Researcher: The target is a bacterial DUF4259 domain-containing protein.

Target sequence: MGAWGHGIFDDDTAYDYVDEIDNSDNPKEIFKNAFETAMNAEYLEYDDCHAVTVSASYIDSILNGTKPRVDAEDENFFQFVEKNKHLDVTDLKPNAVKALKVVISDNSELNELWTDNEELYPKWKGDIEELIERLK

Starting minibinder sequence: NEYDPNDPASRARVERYALMNWMTSLRYRPLRERIARGEASPEVLAALAEAKAVLKSLWRALSKSERRVVFPRVIEMN

Backbone model:
């Protein structure tokens, strides 16, 4: 319910994006557009930050088998990944990395919201940095 | 779009989001495992979906500075 932790899927806005991806006929294009928006934005808005982190999490799960912690009531992420294990998203890795770096930069609304939380900011940022390393 | 504690509309947006978030969390936190197992009634699931839709709408109505005010409160409640 709302933002309840530092994880990528600890925010209701992330699940809006999960729903959009689940209903798409071309999810790879959704991933591409999320990263291009981040790379071209002068300031990355809250919703667009979650588009990046969620899209990158899908790619990480498809390519590396990573299983992020999601809300107990929402199985759509794992069902999508299982259904689309054959989806070739390797070519999206460089732009995913670039976009994730924007999310943790000073040009990001999500980063701005977290920087005031001394305890959780390093955990939030660290999770995204680990995601960056897995996608390099 | 600065948060203005002297503007009733600005206060109302922040307080309404915080209250709705807290009430939704209190109602559904004890039921999470049952919902995950598919043991929640259709009425409970529909009510939760409606509450989440209201929270999304209220969040979108907040300015950037209003979000900065409410965001730490939401984190503390969960």
């Amino acid at each position: 319910m709302g933002a309840w932790g530092h994880g990528i899927f600890d925010d209701d806005t992330a699940y809006d994006y999960v729903d959009e991806i689940d209903n798409s006929d071309n999810p790879k294009e959704i991933f591409k557009n999320a990263f291009e928006t981040a790379m071209n934005a002068e300031y990355l808005e809250y919703d667009d930050c979650h588009a990046v982190t969620v899209s990158a999490s899908y790619i990480d799960s498809i390519l590396n088998g990573t299983k992020p912690r999601v809300d107990a009531e929402d199985e759509n992420f794992f069902q999508f990944v299982e259904k689309n294990k054959h989806l070739d998203v390797t070519d999206l890795k460089p732009n995913a990395v670039k976009a994730l770096k924007v999310v943790i930069s000073d040009n990001s609304e999500l980063n701005e919201l977290w920087t005031d939380n001394e305890e959780l900011y390093p955990k939030w940022k660290g999770d995204i940095e680990e995601l960056i390393e897995r996608l390099k | 779009n600065e948060y203005d504690p002297n503007d009733p509309a600005s206060r109302a947006r922040v307080e309404r989001y915080a209250l709705m978030n807290w009430m939704t969390s209190l109602r559904y936190r004890p039921l999470r495992e049952r919902i995950a197992r598919g043991e929640a009634s259709p009425e409970v699931l529909a009510a939760l979906a409606e509450a989440k839709a209201v929270l999304k709408s209220l969040w979108r109505a907040l300015s950037k500075s209003e979000r900065r005010v409410v965001f730490p409160r939401v984190i503390e409640m969960n």

Modeller: Every structure and outcome here comes from computational prediction rather than measurement.

Researcher: What does S25V+K64A+R68A+I75L do to the binder?

Modeller: Predicted binding is weaker. Binder Lys64 rested against target Tyr43, and binder Arg68 formed salt bridges with target Glu112 and Asp116; the alanines give these up. Leu75 keeps the isoleucine's contacts with target Ala3 and Trp114 and adds Trp4, while Val25 only grazes target Asp12. The pose also shifts, and no single mutation can be blamed. The starting sequence remains the working design.

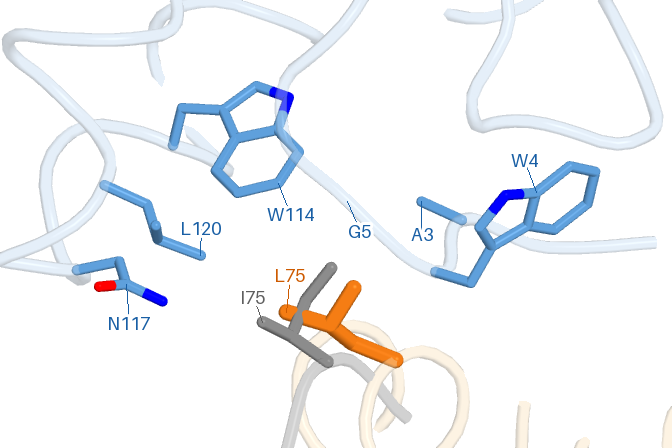
I75L, with the old side chain gray, the new one orange, and target residues including Ala3, Trp4 and Trp114 blue. In every panel, a dashed line is a polar contact in that particular model; the discussion ignores those that don't recur across predictions.

Researcher: What about K56R?

Modeller: The calculation disfavors it. Binder Lys56 paired with target Asp16, and with arginine the complex cannot be placed reliably. Both are positive, so the size or shape of the side chain may matter as well as its charge.

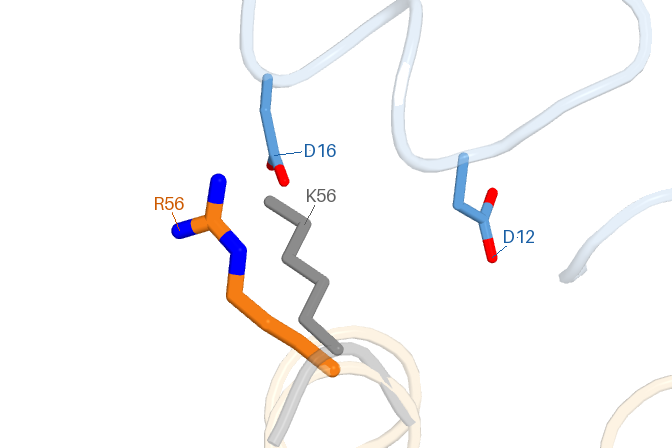
K56R laid onto the earlier design's pose, beside target Asp12 and Asp16.

Researcher: And R68V?

Modeller: The modelled interaction gets weaker, and the pose is uncertain. Valine is short and uncharged, so it cannot reproduce the arginine's salt bridges to target Glu112 and Asp116. Losing both reach and charge beside this acidic patch is a plausible cause.

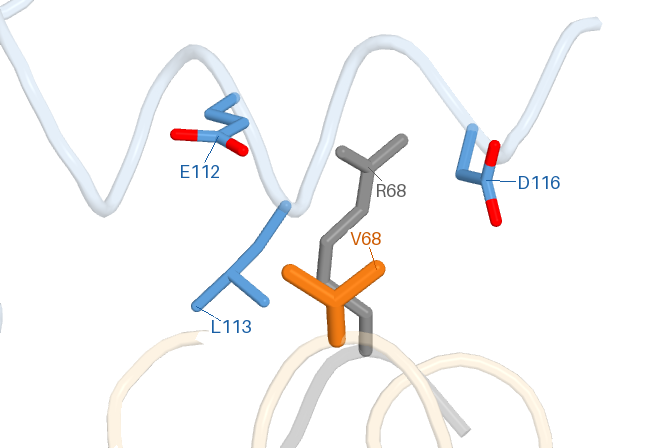
R68V with target Glu112, Leu113 and Asp116.

Researcher: How does I75F fare?

Modeller: It is disfavored by the calculation. Binder Ile75, in the third helix, sat against target Ala3 and Trp114. Phenylalanine also reaches target Trp4, Gly5 and Leu120, but binder Asn21 loses its hydrogen bond to the backbone of target Met1. The larger ring may disturb the fit elsewhere, even as it touches more of the target.

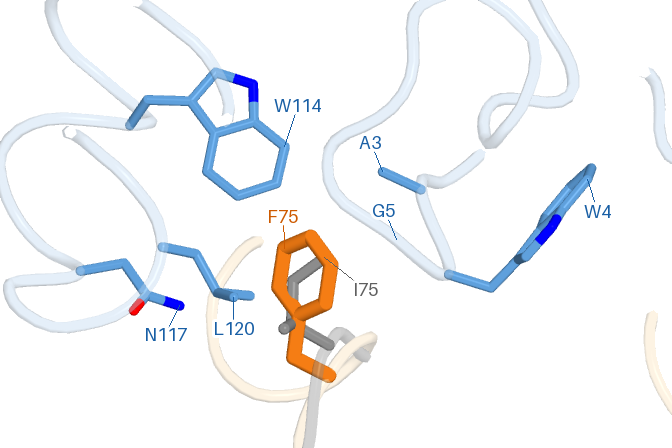
I75F among target Ala3, Trp4, Gly5, Trp114 and Leu120.

Researcher: What happens with K52L+F71L?

Modeller: Predicted binding is much weaker, with no dependable pose. Binder Lys52 lay against target Met1, and binder Phe71 against target Ala3, Leu113 and Trp114. Leucine may cover that hydrophobic patch less well than a broad aromatic ring, though this mutant cannot separate the two mutations.

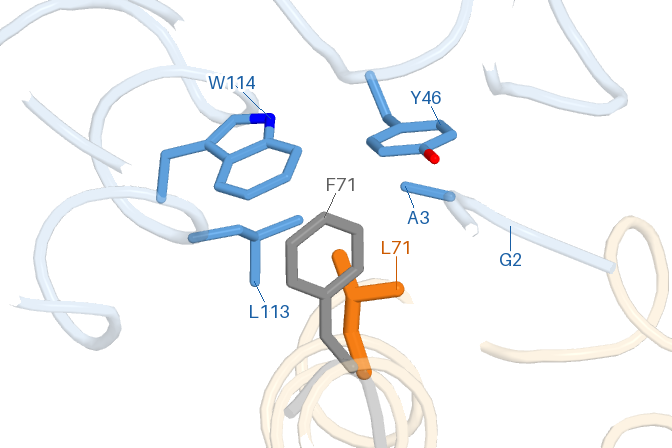
F71L with target Ala3, Tyr46, Leu113 and Trp114.

Researcher: And F71I+V74A?

Modeller: This pair weakens the modelled interaction. A branched chain replaces the ring of binder Phe71, and binder Val74, which only brushed target Ala3, gets smaller. Reduced hydrophobic packing is a reasonable guess, but the mutant's placement is too doubtful to show new contacts.

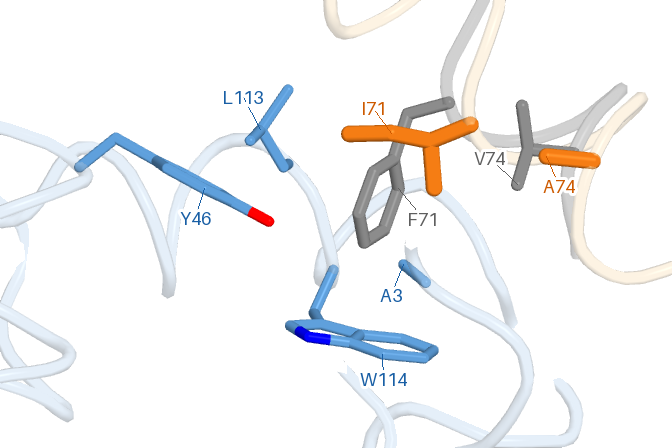
F71I+V74A laid onto the earlier design's pose, with target Ala3, Tyr46, Leu113 and Trp114.

Researcher: What does Y28F+A36I do in the first helix?

Modeller: Predicted binding weakens. Neither tyrosine nor phenylalanine at binder position 28 holds a lasting contact, and position 36 trades a faint touch on target Ala72 and Glu73 for one on Asn76. The pose shifts, bringing binder Lys56 onto target Met1 and binder Phe71 onto target Leu110. These contacts do not explain the decline.

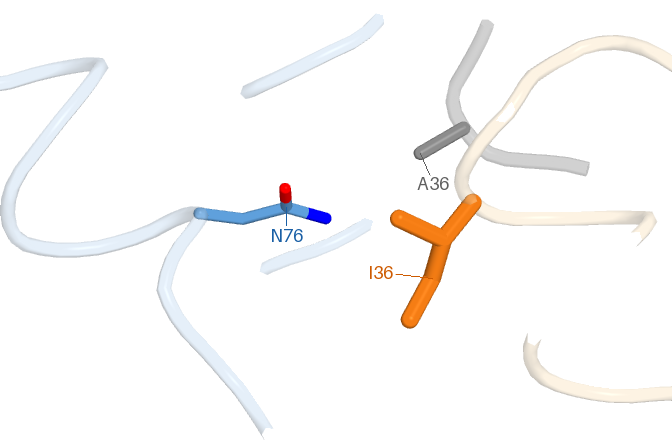
A36I near target Asn76, with the old binder laid onto the new pose.

Researcher: What about L48E?

Modeller: Predicted binding is essentially unchanged. Binder position 48, in the second helix, has no persistent target partner with either side chain. Elsewhere, binder Arg29 meets target Trp4 and binder Arg32 pairs with target Asp12, without net benefit. The working design is still the starting sequence.

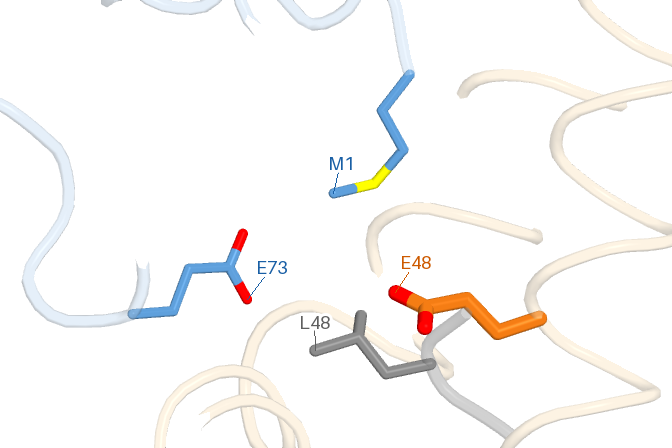
L48E with target Met1 and Glu73.

Researcher: How does N21L+L55Q+R68F+P72L come out?

Modeller: Predicted binding is much stronger, and this mutant becomes the working design. Binder Leu21 gives up the asparagine's hydrogen bond to target Met1, while position 55 leaves Met1 and, as glutamine, hydrogen bonds to target Asp12. In the shifted pose, binder Ser25 also bonds to that aspartate, and binder Tyr28 to its backbone. Phe68 lies against target Glu112 and Leu113 without the former salt bridges, and Leu72 just reaches target Asn117. The polar network around target Asp12 may explain the gain, but no mutation can be credited alone.

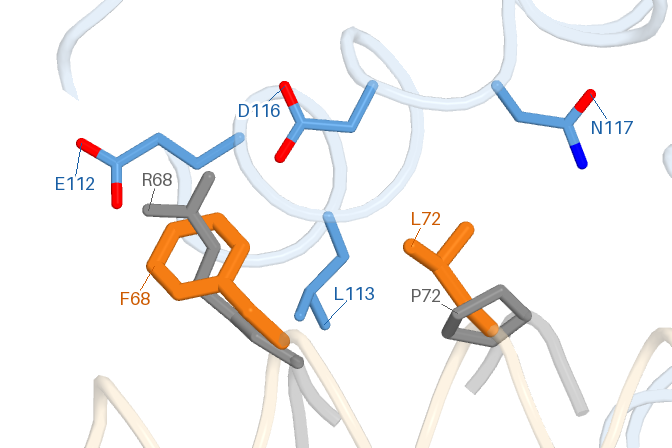
R68F+P72L with target Glu112, Leu113, Asp116 and Asn117.

Researcher: From there, what does Y28H+A36K do?

Modeller: The modelled interaction stays about the same, so neither mutation is kept. Binder His28 still touches target Asp12 and hydrogen bonds to Asp16, but lacks the tyrosine's bonds to their backbones and its contact with target Tyr15. Lys36 adds a salt bridge to target Asp74 and a bond to the Glu73 backbone, while binder Lys64 leaves target Tyr43. Gains and losses may cancel, or each may matter little.

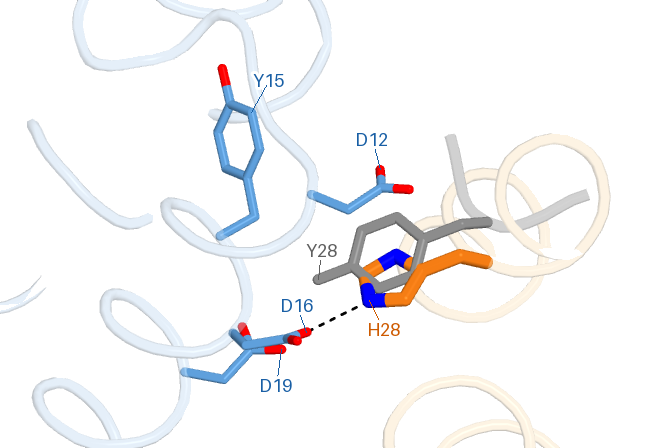
Y28H with target Asp12, Tyr15, Asp16 and Asp19.

Researcher: And L21F+R67E?

Modeller: The calculation strongly disfavors it and finds no reliable pose. Binder Arg67 formed a salt bridge with target Glu109, which a glutamate would be expected to repel. Phe21 also adds bulk where leucine skimmed target Met1, so either mutation could contribute.

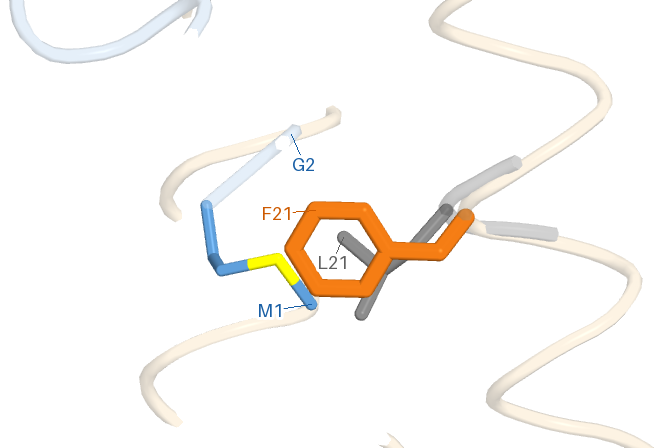
L21F laid onto the earlier design's pose, near target Met1 and Gly2.

Researcher: What about F71S?

Modeller: The modelled interaction gets far weaker. In the working design, binder Phe71 nestles among target Met1, Ala3, Tyr46, Leu113 and Trp114. With small, polar serine there, the pose becomes uncertain. Because this mutation stands alone, it suggests that the ring is a central hydrophobic anchor.

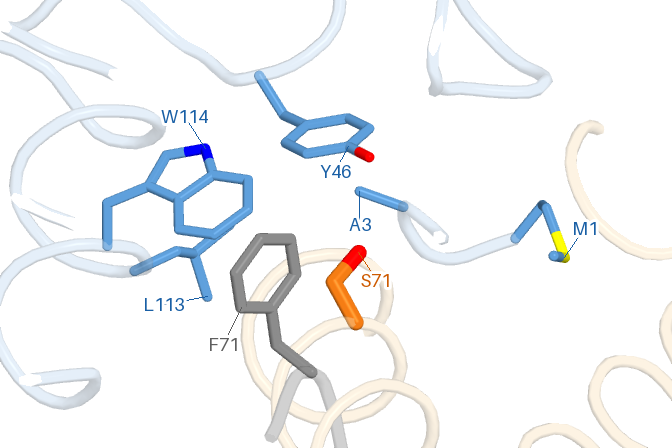
F71S with target Met1, Ala3, Tyr46, Leu113 and Trp114.

Researcher: How does Y28L+E33N+R37P+F71V fare?

Modeller: Predicted binding is far weaker. Binder Val71 retains only target Leu113 from the ring's partners, and Leu28 loses the hydrogen bonds to target Asp12 and Asp16. Pro37 removes a salt bridge to target Glu73 and may strain the helix, although Asn33 hydrogen bonds to that glutamate. Binder Arg32 moves from target Asp19 and Asp74 to Asp12, and binder Lys52 pairs with target Asp16. Several of the losses could share the blame.

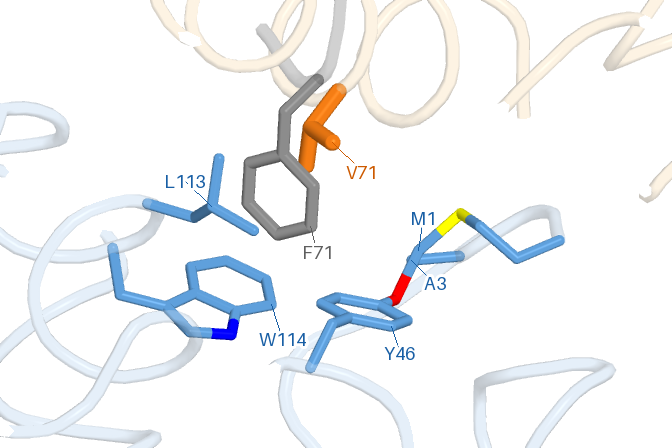
F71V with target Met1, Ala3, Tyr46, Leu113 and Trp114.

Researcher: And L21A+R32E+L48M+K64E?

Modeller: It is heavily disfavored by the calculation, and the binder sits differently. Binder Arg32 had bridged target Asp19 and Asp74; Glu32 finds target Arg69 but lies near target Asp71. Binder position 64 leaves target Tyr43 and brings its new negative charge close to target Asp47. Binder Ala21 and Met48 make only glancing contacts. Repulsion from this acidic surface is a likely contributor.

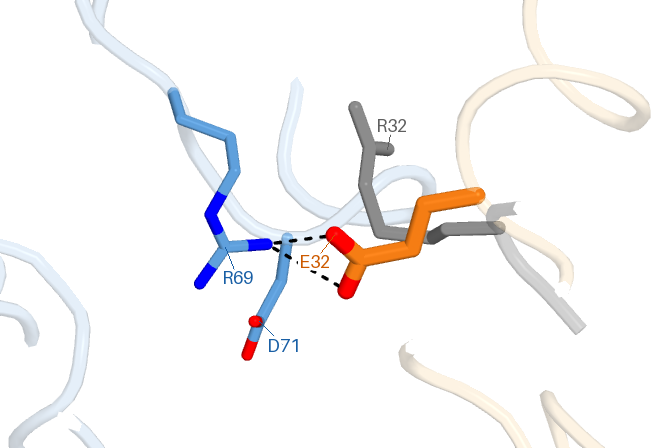
R32E near target Arg69 and Asp71, with the old binder laid onto the new pose.

Researcher: What does R29F do?

Modeller: It makes predicted binding much weaker. Binder Arg29 rested on target Trp4, and phenylalanine keeps that contact while adding target Asp12 and Tyr15. However, binder Tyr28 swaps its backbone hydrogen bond from target Asp12 to Tyr15, and binder Gln55 no longer packs against that aspartate. The ring may intrude on the polar network, and it also removes a positive charge facing an acidic target.

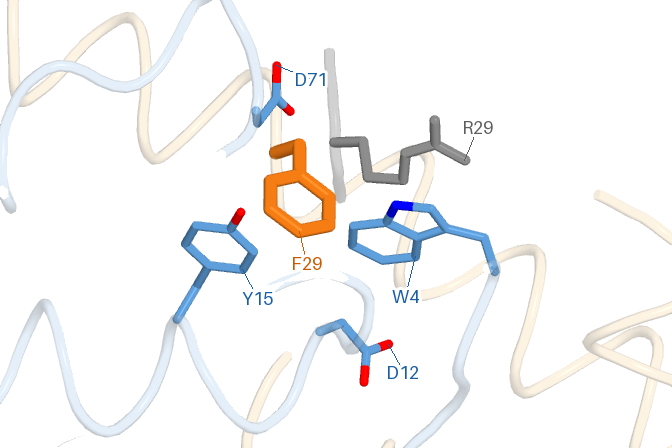
R29F with target Trp4, Asp12, Tyr15 and Asp71.

Researcher: What about R67Y+I75V?

Modeller: The modelled interaction is much weaker, leaving no trustworthy pose. Tyrosine cannot replace the salt bridge from binder Arg67 to target Glu109, and valine offers target Ala3 and Trp114 less surface than isoleucine did. Their separate costs are unknown.

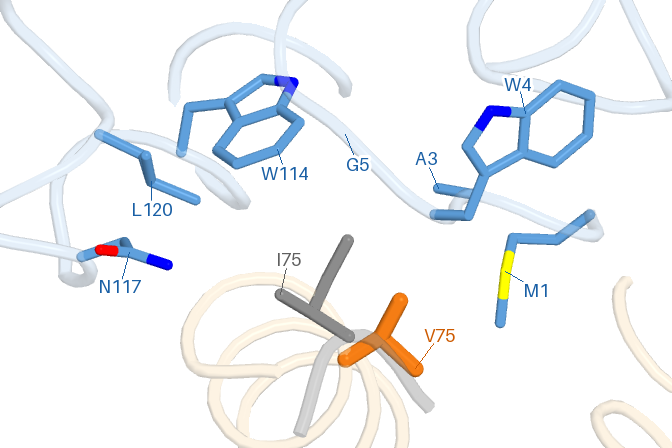
I75V laid onto the earlier design's pose, with target residues including Ala3, Trp4 and Trp114.

Researcher: And F68R?

Modeller: The calculation favors it, and it joins the working design. The restored arginine touches target Glu112 and Leu113 as phenylalanine did, and recovers the salt bridges to target Glu112 and Asp116. Its long chain and charged tip appear to supply both packing and charge pairing. Binder Lys56 also pairs with target Asp16, and binder Leu72 meets target Asp116. The earlier gain therefore probably came despite R68F.

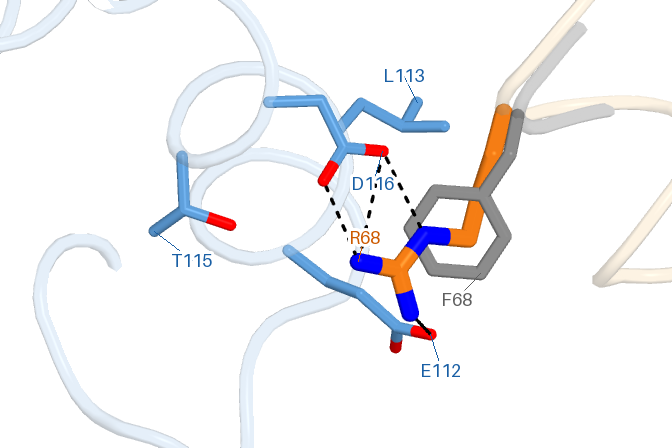
F68R with target Glu112, Leu113, Thr115 and Asp116.

Researcher: What happens with P30A+E33R?

Modeller: Predicted binding gets stronger, and both mutations are carried forward. Binder Glu33 sat near the like charges of target Asp71 and Glu73. Arginine forms a salt bridge with the first and still lies against the second. Binder position 30 has no stable contact either way, though alanine usually suits a helix better than proline. Either change could help, and the gain comes even though binder Lys52 and Lys56 lose salt bridges to target Asp19 and Asp16, respectively.

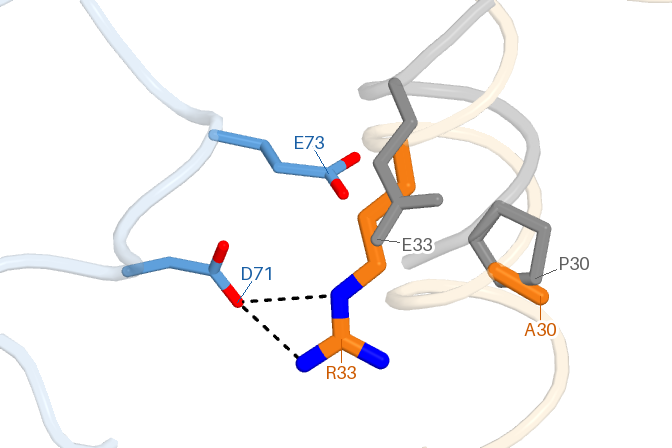
P30A+E33R with target Asp71 and Glu73.

Researcher: What does Y28H do by itself?

Modeller: It leaves predicted binding about where it was, so the working design keeps tyrosine. Histidine again holds on to target Asp12 and Asp16 while losing the backbone bonds and the contact with target Tyr15. Binder Lys52 gains salt bridges to target Asp16 and Asp19, which may compensate.

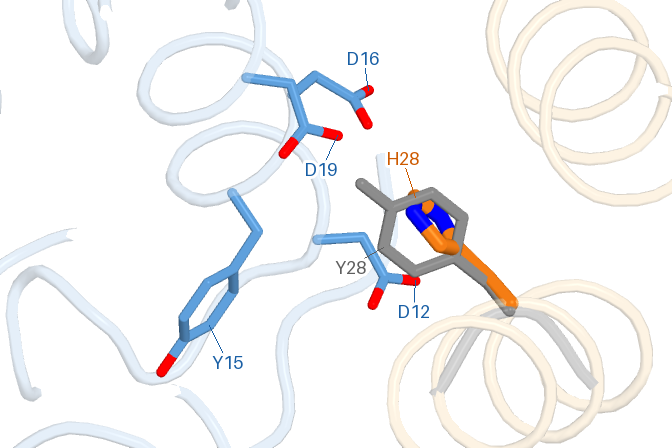
Y28H beside target Asp12, Tyr15, Asp16 and Asp19.

Researcher: Which design comes out best overall?

Modeller: The one carrying N21L+P30A+E33R+L55Q+P72L. Its predicted binding is much stronger than that of the starting sequence, and its interface is modelled with confidence.

Final sequence: NEYDPNDPASRARVERYALMLWMTSLRYRALRRRIARGEASPEVLAALAEAKAVQKSLWRALSKSERRVVFLRVIEMN

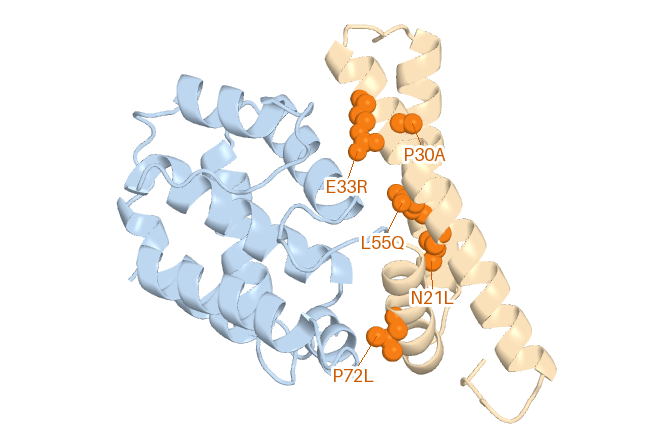
The whole final complex, with the target pale blue, the binder pale orange and side chains that differ from the start as orange spheres.

Researcher: So what does this target want from a binder?

Modeller: The predictions favor a hydrophobic center flanked by positive charges. The binder's aromatic Phe71 covers the patch around target Ala3, Tyr46, Leu113 and Trp114, supported by binder Trp59 and Ile75. Around it, they favor binder arginines facing target carboxylates: Arg67 with Glu109, Arg68 with Glu112 and Asp116, Arg32 with Asp19 and Asp74, Arg33 with Asp71, and Arg37 with Glu73. Of these arginines, only Arg68 has its contribution isolated. The favored pose also surrounds target Asp12 with hydrogen bonding partners from binder Ser25, Gln55 and Tyr28, with histidine tolerated at position 28.

On the binder, the predictions argue against smaller side chains at position 71, phenylalanine at 29 or 75, and arginine in place of Lys56. They also disfavor the mutants with glutamate at 32, 64 or 67, where it would face the target's own acids, although that evidence comes from combined mutations.